Student: The target is the RNA-binding protein KhpA from Thermorudis.
Target sequence: MSGLIRYLASQLVERPDAIQIRSRRRGRAVIIRLSVAPDQLGKVIGREGRIARAMRTLLSIAAIRYGVHASLTIDDQIEPEQQPATEA
Starting binder sequence: SMEKELKALKKKFNELKELMKAFAGDEVFARPEKVAEGLYSKAAALIKKWKKSKGKKSKKLEKKARRTLDAFGANLLILQIFIKYEAMQ

Folding the sequences together gives this model.
Amino acid sequence: MSGLIRYLASQLVERPDAIQIRSRRRGRAVIIRLSVAPDQLGKVIGREGRIARAMRTLLSIAAIRYGVHASLTIDDQIEPEQQPATEA
Amino acid sequence: SMEKELKALKKKFNELKELMKAFAGDEVFARPEKVAEGLYSKAAALIKKWKKSKGKKSKKLEKKARRTLDAFGANLLILQIFIKYEAMQ
Repeated sequence: MSGLIRYLASQLVERPDAIQIRSRRRGRAVIIRLSVAPDQLGKVIGREGRIARAMRTLLSIAAIRYGVHASLTIDDQIEPEQQPATEA
Repeated sequence: SMEKELKALKKKFNELKELMKAFAGDEVFARPEKVAEGLYSKAAALIKKWKKSKGKKSKKLEKKARRTLDAFGANLLILQIFIKYEAMQ
């Protein structure tokens, strides 16, 4: 789930290295928080939120594949202390 | 014009449908395709109505058609990226 959202965002913004993703699971509900640099927020939201809506629609369809209900929150609240390469 | 844009987006949608054939039988693509098809049909209908309209109604229909056309474009962009992601899996 987070990998799909990271990839979608990376294709929309100019500086993909500034993308931050946090997820929280509560039973079958998964809440994904996508944070991007403030100057890139418009590219992820789109005019009148059209890009964000398209991403949310796709996410909800893809979440069925994993048996979960996923929601997406998008903001520009970048945290400067949290950038370790923790993927393994 | 909106008609020109609609034709161009429809052409892109047809190209994406061809790419999605590589994932034949994958249900994860059926719903996004249905969403995009619905937006196309709605935009086409609104543009047709707009072209026959006059006065204040024409402005309302134009605005609605523009919004629907833009939503169609956004959906195709996201669909294109999703196809790319799935092809890399």
Every structure and every effect discussed here is computed, resting on how a structure prediction model scores the interface, and no experiment has confirmed any of it.

Student: The starting design is the first parent sequence, the one each change is judged against. Step one puts glutamate in place of Lys84, in the binder's third helix. True or false: this variant would outperform the parent in binding the target?

Tutor: False, it is predicted to underperform by a wide margin, so the parent sequence stays. The binder's Lys84 hydrogen-bonds to the target's Gln11. Glu84 loses that bond and only grazes the target's Tyr7. The likely cost is a polar partner given up with nothing comparable in return.

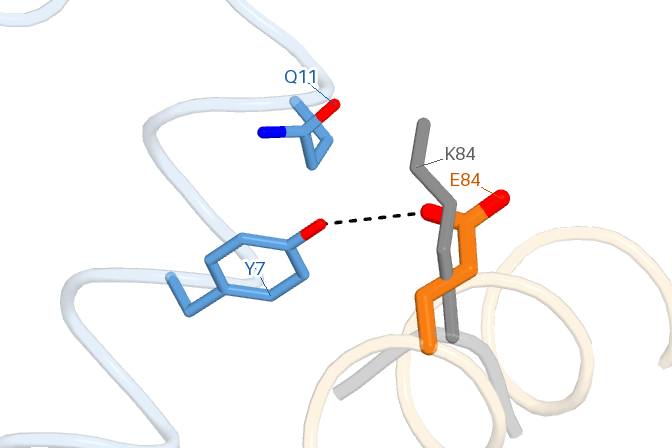
Glutamate in place of Lys84, with the old side chain in gray, the new one in orange, and the target's Tyr7 and Gln11 in blue. Dashes in these pictures mark polar contacts in a single prediction; the discussion ignores those that don't recur across predictions.

Student: The next step makes three changes: glutamine in place of Lys54 in a loop, and asparagine in place of Asp70 and tyrosine in place of Phe72, both in the third helix. Is this variant predicted to bind more strongly?

Tutor: No, it appears to bind far more weakly, and the parent sequence is kept. Binder positions 54 and 72 have no steady contact with the target before or after. Asp70 forms a salt bridge with the target's Arg50, while Asn70 only rests against it. Losing the negative charge probably hurts, but the three changes came together, so none can be blamed alone.

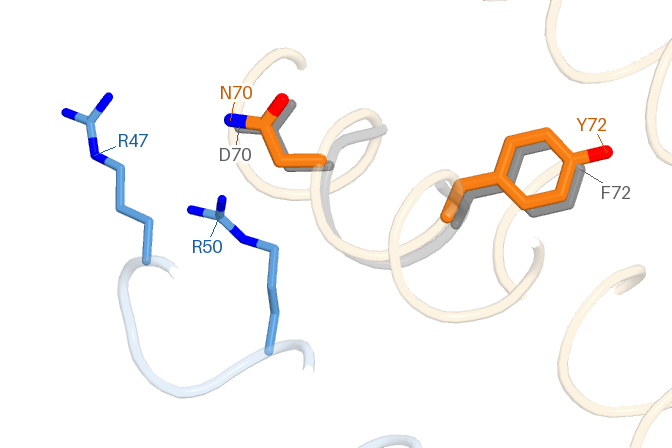
Asparagine in place of Asp70 and tyrosine in place of Phe72, near the target's Arg47 and Arg50.

Student: Now three changes in the third helix: lysine in place of Arg67, glutamate in place of Asp70, and asparagine in place of Tyr85. Harmful or helpful?

Tutor: Harmful, apparently, and severely so by the prediction; the parent sequence stands. In the parent, Arg67 pairs with the target's Glu48, Asp70 pairs with the target's Arg50, and Tyr85 lies against the target's Gly3, Leu4 and Tyr7. The model can't place the variant with confidence, so its new contacts can't be read, and the loss can't be traced to any one change.

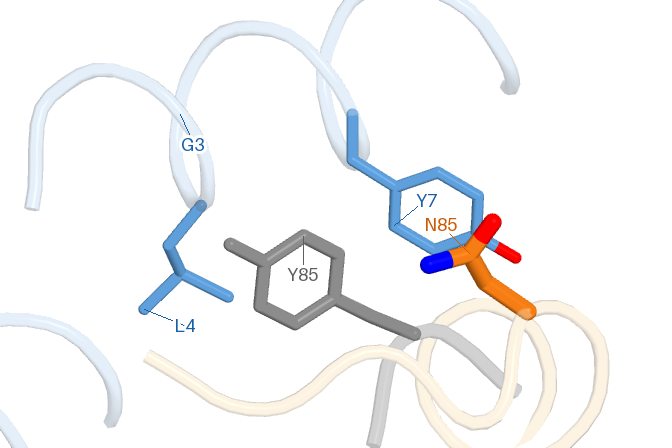
Asparagine in place of Tyr85, near the target's Gly3, Leu4 and Tyr7.

Student: What about leucine in place of Asp70, on its own? Does this variant bind the target less well than the parent sequence?

Tutor: Yes, less well, according to the prediction, so Asp70 remains. Leu70 actually touches more of the target, reaching Arg47 and Glu48 as well as Arg50. What it can't do is form the salt bridge to Arg50. The inference is that a greasy side chain among charged target residues doesn't make up for the lost charge pair.

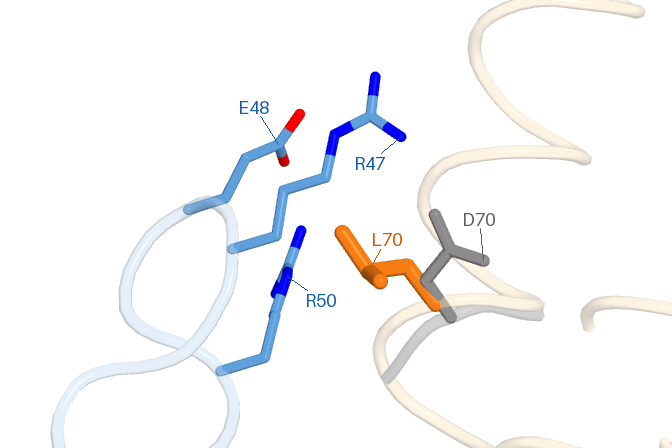
Leucine in place of Asp70, near the target's Arg47, Glu48 and Arg50.

Student: The next step has three more changes in the third helix: aspartate in place of Asn75, methionine in place of Phe82, and glutamine in place of Glu86. True or false: it would outperform the parent?

Tutor: False, it is predicted to do far worse, and the parent sequence is unchanged. Asp75 gains a salt bridge with the target's Arg53, and Met82 keeps Phe82's contacts with the target's Leu4 and Leu58. Glu86, however, had a salt bridge with the target's Arg65, and the neutral Gln86 has no steady contact. That loss may matter most, though the step doesn't separate the three.

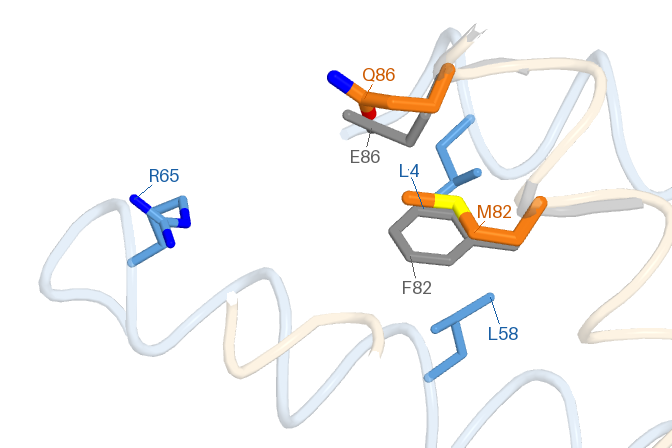
Methionine in place of Phe82 and glutamine in place of Glu86, near the target's Leu4, Leu58 and Arg65.

Student: Moving to the second helix, tryptophan replaces Val28. Is this variant predicted to bind more strongly?

Tutor: No, it appears to bind more weakly, so Val28 stays. Val28 sits against the target's Arg65; Trp28 keeps that and adds Ala62, while the binder's Val35 picks up the target's Thr57. Yet the binder's Glu86 loses its salt bridge with Arg65. Perhaps the bulky ring gains surface at the expense of that charge pair.

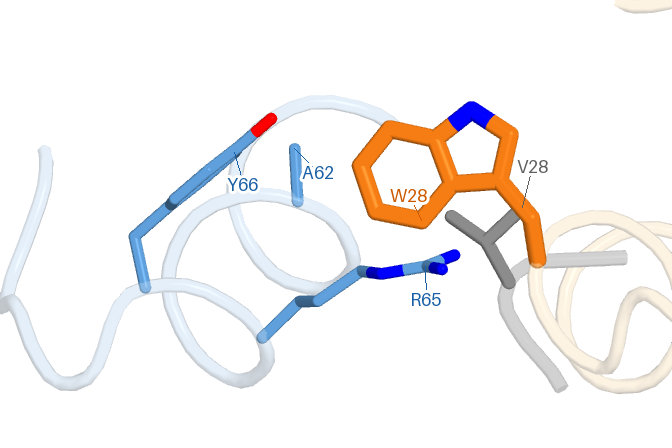
Tryptophan in place of Val28, near the target's Ala62, Arg65 and Tyr66.

Student: Next is lysine in place of Ala71, in the third helix. Harmful or helpful?

Tutor: Harmful, apparently, with a large predicted loss, and the parent sequence keeps Ala71. The alanine only brushes the target's Arg50, and Lys71 has no steady contact at all. A likely reason is charge: a positive side chain has been added close to a positive target residue.

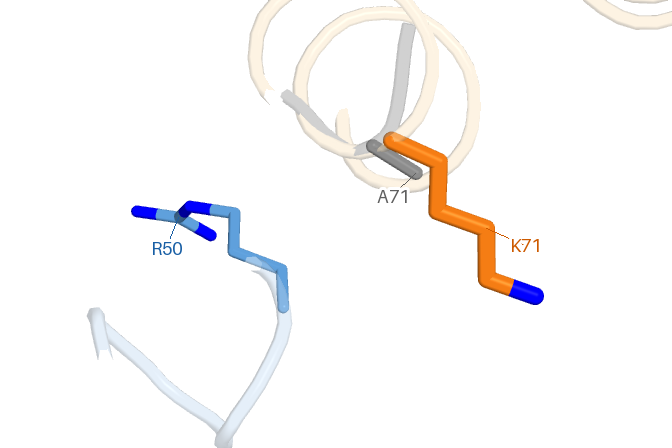
Lysine in place of Ala71, near the target's Arg50.

Student: Alanine replaces Met88, near the end of the third helix. Does this variant bind less well than the parent?

Tutor: Yes, less well, as predicted, and Met88 is retained. Met88 rests against the target's Tyr7, and Ala88 has no steady contact there. The small side chain is probably too short to cover that tyrosine.

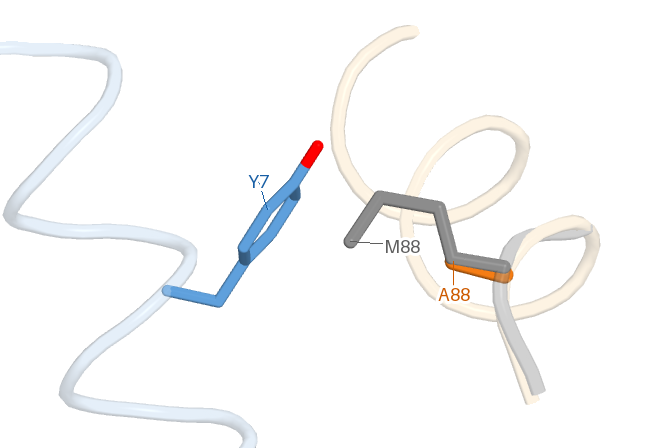
Alanine in place of Met88, near the target's Tyr7.

Student: The same kind of trimming comes at another third-helix position: alanine in place of Leu77. True or false: it would outperform the parent?

Tutor: False, the prediction has it far behind, so Leu77 stays. Leu77 packs against the target's Leu12, and Ala77 loses that contact. The binder's Pro32 does gain the target's Leu58, but this evidently doesn't compensate. Lost hydrophobic bulk is the plausible cause.

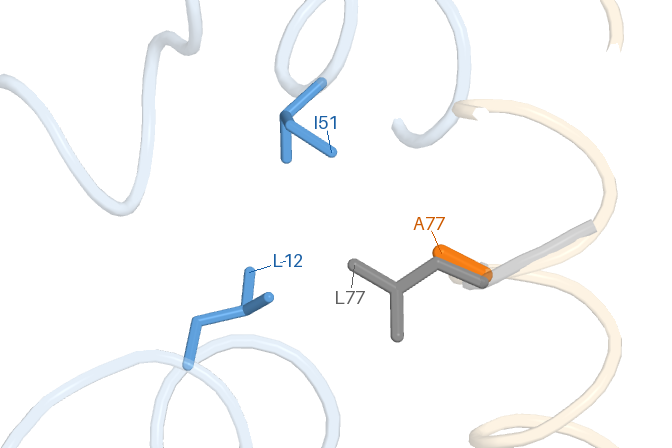
Alanine in place of Leu77, near the target's Leu12 and Ile51.

Student: Now phenylalanine in place of Asn75, also in the third helix. Is this variant predicted to bind more strongly?

Tutor: Yes, it appears to bind more strongly, and it becomes the parent sequence. Asn75 merely grazes the target's Ala54, whereas Phe75 packs against both Ala54 and Thr57. In the second helix, the binder's Arg31, Pro32 and Val35 gain contacts with the target's Ile64, Leu58 and Thr57 respectively. The salt bridge from the binder's Asp26 to the target's Arg65 disappears. A large aromatic ring seems to suit this patch better than a small polar group.

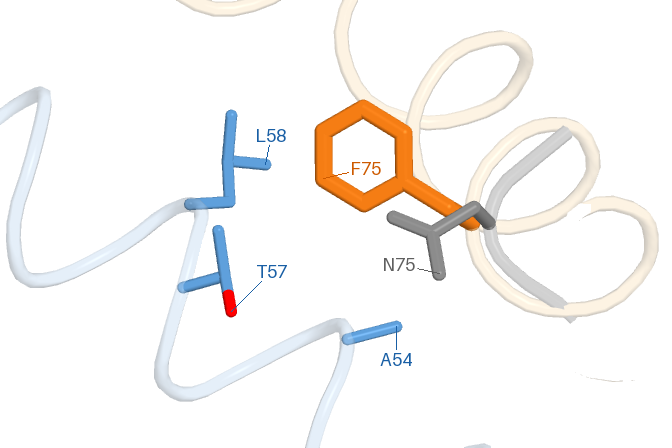
Phenylalanine in place of Asn75, near the target's Ala54, Thr57 and Leu58.

Student: From that new parent, three changes together: alanine in place of Arg31 in the second helix, and asparagine in place of Ala74 and leucine in place of Phe75 in the third. Harmful or helpful?

Tutor: Harmful, apparently, and the predicted drop is large; the parent sequence keeps Phe75. In the parent, Arg31 lies against the target's Ile61 and Ile64, Ala74 against Arg50, and Phe75 against Ala54 and Thr57. The variant has no trustworthy modelled placement, so the contacts can't say which change does the damage.

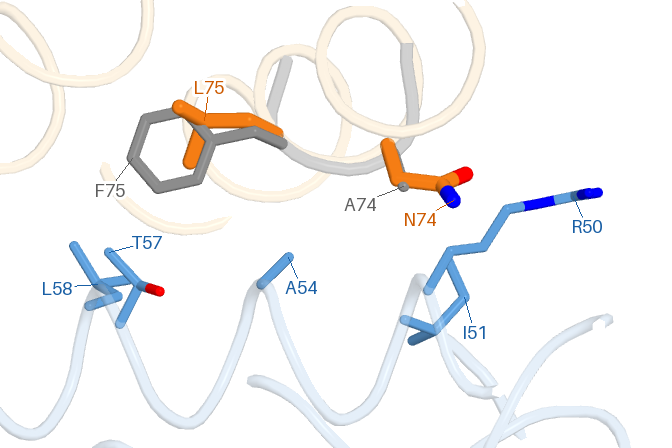
Asparagine in place of Ala74 and leucine in place of Phe75, laid onto the earlier design's pose near the target's Arg50, Ile51, Ala54, Thr57 and Leu58.

Student: Arginine replaces Lys12, in the first helix. Does this variant bind less well than the parent?

Tutor: No, just as well, by the prediction, and with no gain the parent sequence keeps Lys12. Neither side chain has a steady contact with the target. The binder's Tyr85 gains a hydrogen bond to the backbone of the target's Leu4, with no visible benefit. A swap between two positive residues away from the interface would be expected to matter little.

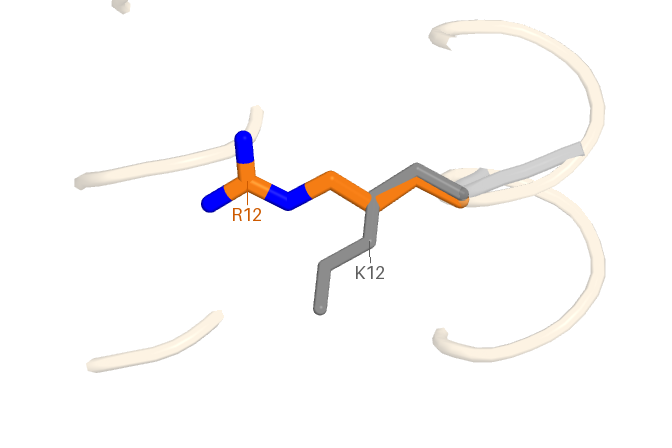
Arginine in place of Lys12, with no target residue close enough to be drawn.

Student: Three third-helix changes come next: glutamate in place of Ala71, leucine in place of Ile81, and glutamate in place of Lys84. True or false: this variant would outperform the parent?

Tutor: True, it is predicted to outperform it, and all three changes carry forward. Glu71 forms a salt bridge with the target's Arg53, where Ala71 had no steady contact. Leu81 keeps Ile81's contacts with the target's Tyr7, Leu8 and Gln11 but loses Leu12. Glu84 hydrogen-bonds to Tyr7 and packs on it, where Lys84 only grazed it. The new charge pair is a reasonable explanation, but the credit is shared. Glutamate at 84 did badly alone in the starting design, so its value appears to depend on its surroundings.

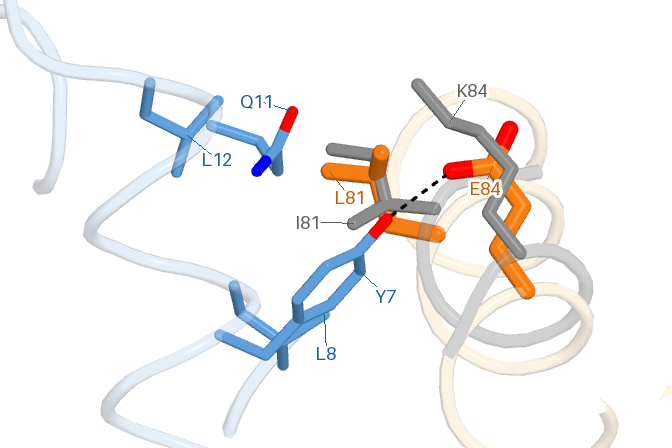
Leucine in place of Ile81 and glutamate in place of Lys84, near the target's Tyr7, Leu8, Gln11 and Leu12.

Student: The next step puts alanine in place of Glu71, asparagine in place of Phe75, and lysine in place of Glu84, restoring the starting residues at those positions. Is it predicted to bind more strongly?

Tutor: No, it appears to bind far more weakly, so the parent sequence stays. The salt bridge to the target's Arg53 goes, the packing of Phe75 on Ala54, Thr57 and Leu58 shrinks to a light touch on Ala54, and the hydrogen bond to Tyr7 is lost. The binder's Ile78 also loses the target's Leu8, Leu12 and Ile51. These losses fit the result, but the step can't divide it among the three.

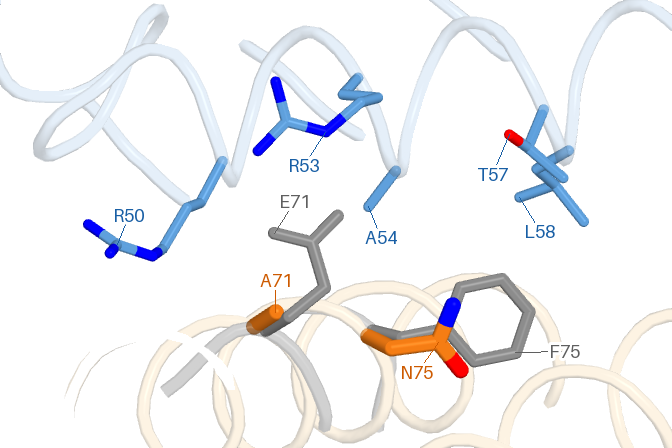
Asparagine in place of Phe75 and alanine in place of Glu71, near the target's Arg50, Arg53, Ala54, Thr57 and Leu58.

Student: Serine replaces Ala74, in the third helix. Harmful or helpful?

Tutor: Neither, apparently; the prediction calls it a tie, and the parent sequence keeps Ala74. Both side chains pack on the target's Arg50, and Ser74 adds a hydrogen bond to it. That extra bond seems to bring no net gain, and the contacts don't show why.

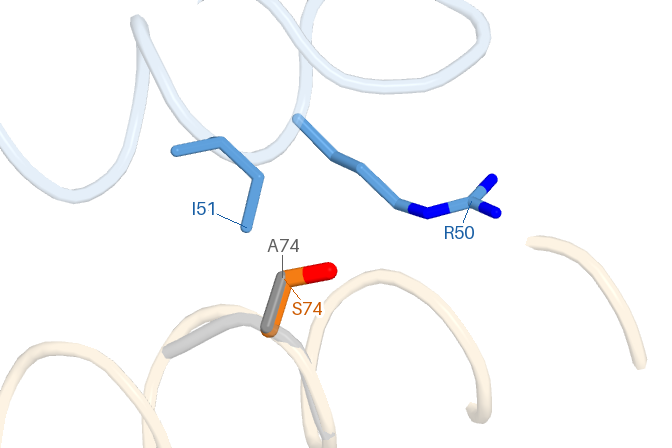
Serine in place of Ala74, near the target's Arg50 and Ile51.

Student: In the second helix, leucine replaces Pro32. Does this variant bind less well than the parent?

Tutor: No, it is predicted to bind better, and Leu32 joins the parent sequence. The contacts don't explain this. Both residues pack on the target's Leu58 and Ile61, while the binder's Phe75 loses Leu58 and its Ile78 loses Leu8 and Leu12.

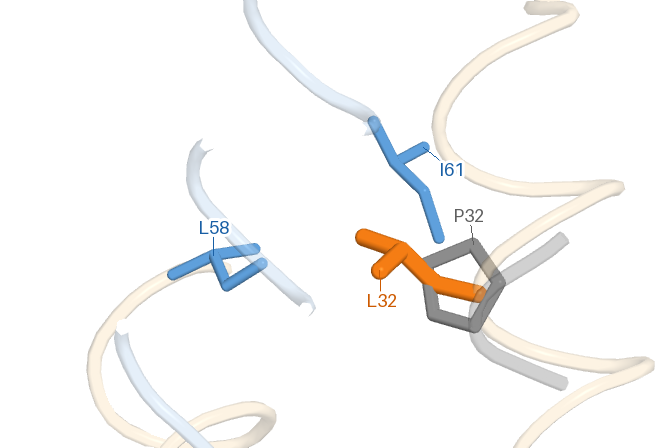
Leucine in place of Pro32, near the target's Leu58 and Ile61.

Student: Glutamine replaces Met88 in the third helix. True or false: it would outperform the parent?

Tutor: False, the two are predicted to tie, and the parent sequence keeps Met88. Met88 packs on the target's Tyr7, and Gln88 only skims it. Glutamine is similar in length to methionine, which may be why little is lost.

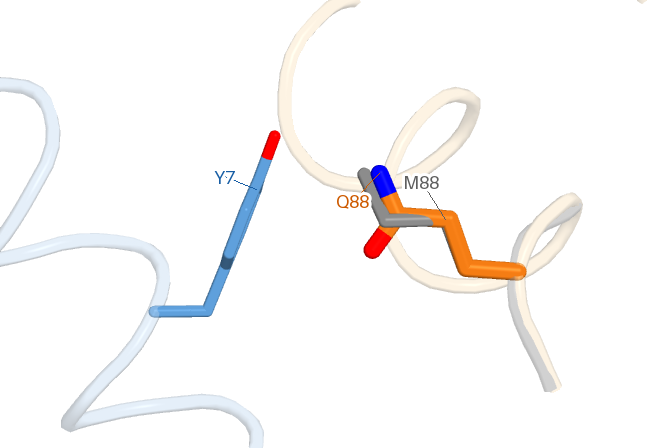
Glutamine in place of Met88, near the target's Tyr7.

Student: Which sequence is the overall best, then?

Tutor: The one carrying Leu32, Glu71, Phe75, Leu81 and Glu84, predicted to bind far more strongly than the starting design.
Final binder sequence: SMEKELKALKKKFNELKELMKAFAGDEVFARLEKVAEGLYSKAAALIKKWKKSKGKKSKKLEKKARRTLDEFGAFLLILQLFIEYEAMQ

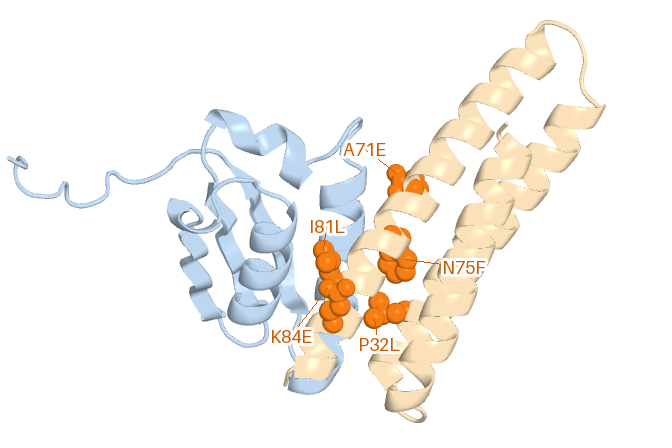
The whole final complex, with the target in pale blue, the binder in pale orange, and the side chains that differ from the start as orange spheres.

Student: What does this target want from a binder?

Tutor: The predictions favor a third helix that is greasy in the middle and acidic where it meets the target's arginines. Position 75 has the clearest lesson: phenylalanine over asparagine, against Ala54 and Thr57. Leucine at 77 is favored over alanine, and at 88 methionine beats alanine but only ties with glutamine, so length may count for more than greasiness. Ile78, Leu81, Phe82 and Tyr85 fill out the hydrophobic contact with the target, though no step tests any of them alone. In the second helix, leucine is favored over proline at 32, and valine over tryptophan at 28.

For charge, aspartate at 70 is favored over leucine, and probably over asparagine, beside Arg50. Glutamate at 86 faces Arg65, and glutamate at 71 faces Arg53, though both were tested only alongside other changes. Glutamate at 84 seems to depend on its neighbors. The predictions advise against lysine at 71, against trimming the greasy contacts to alanine, and against trading an acid's charge pair for extra surface.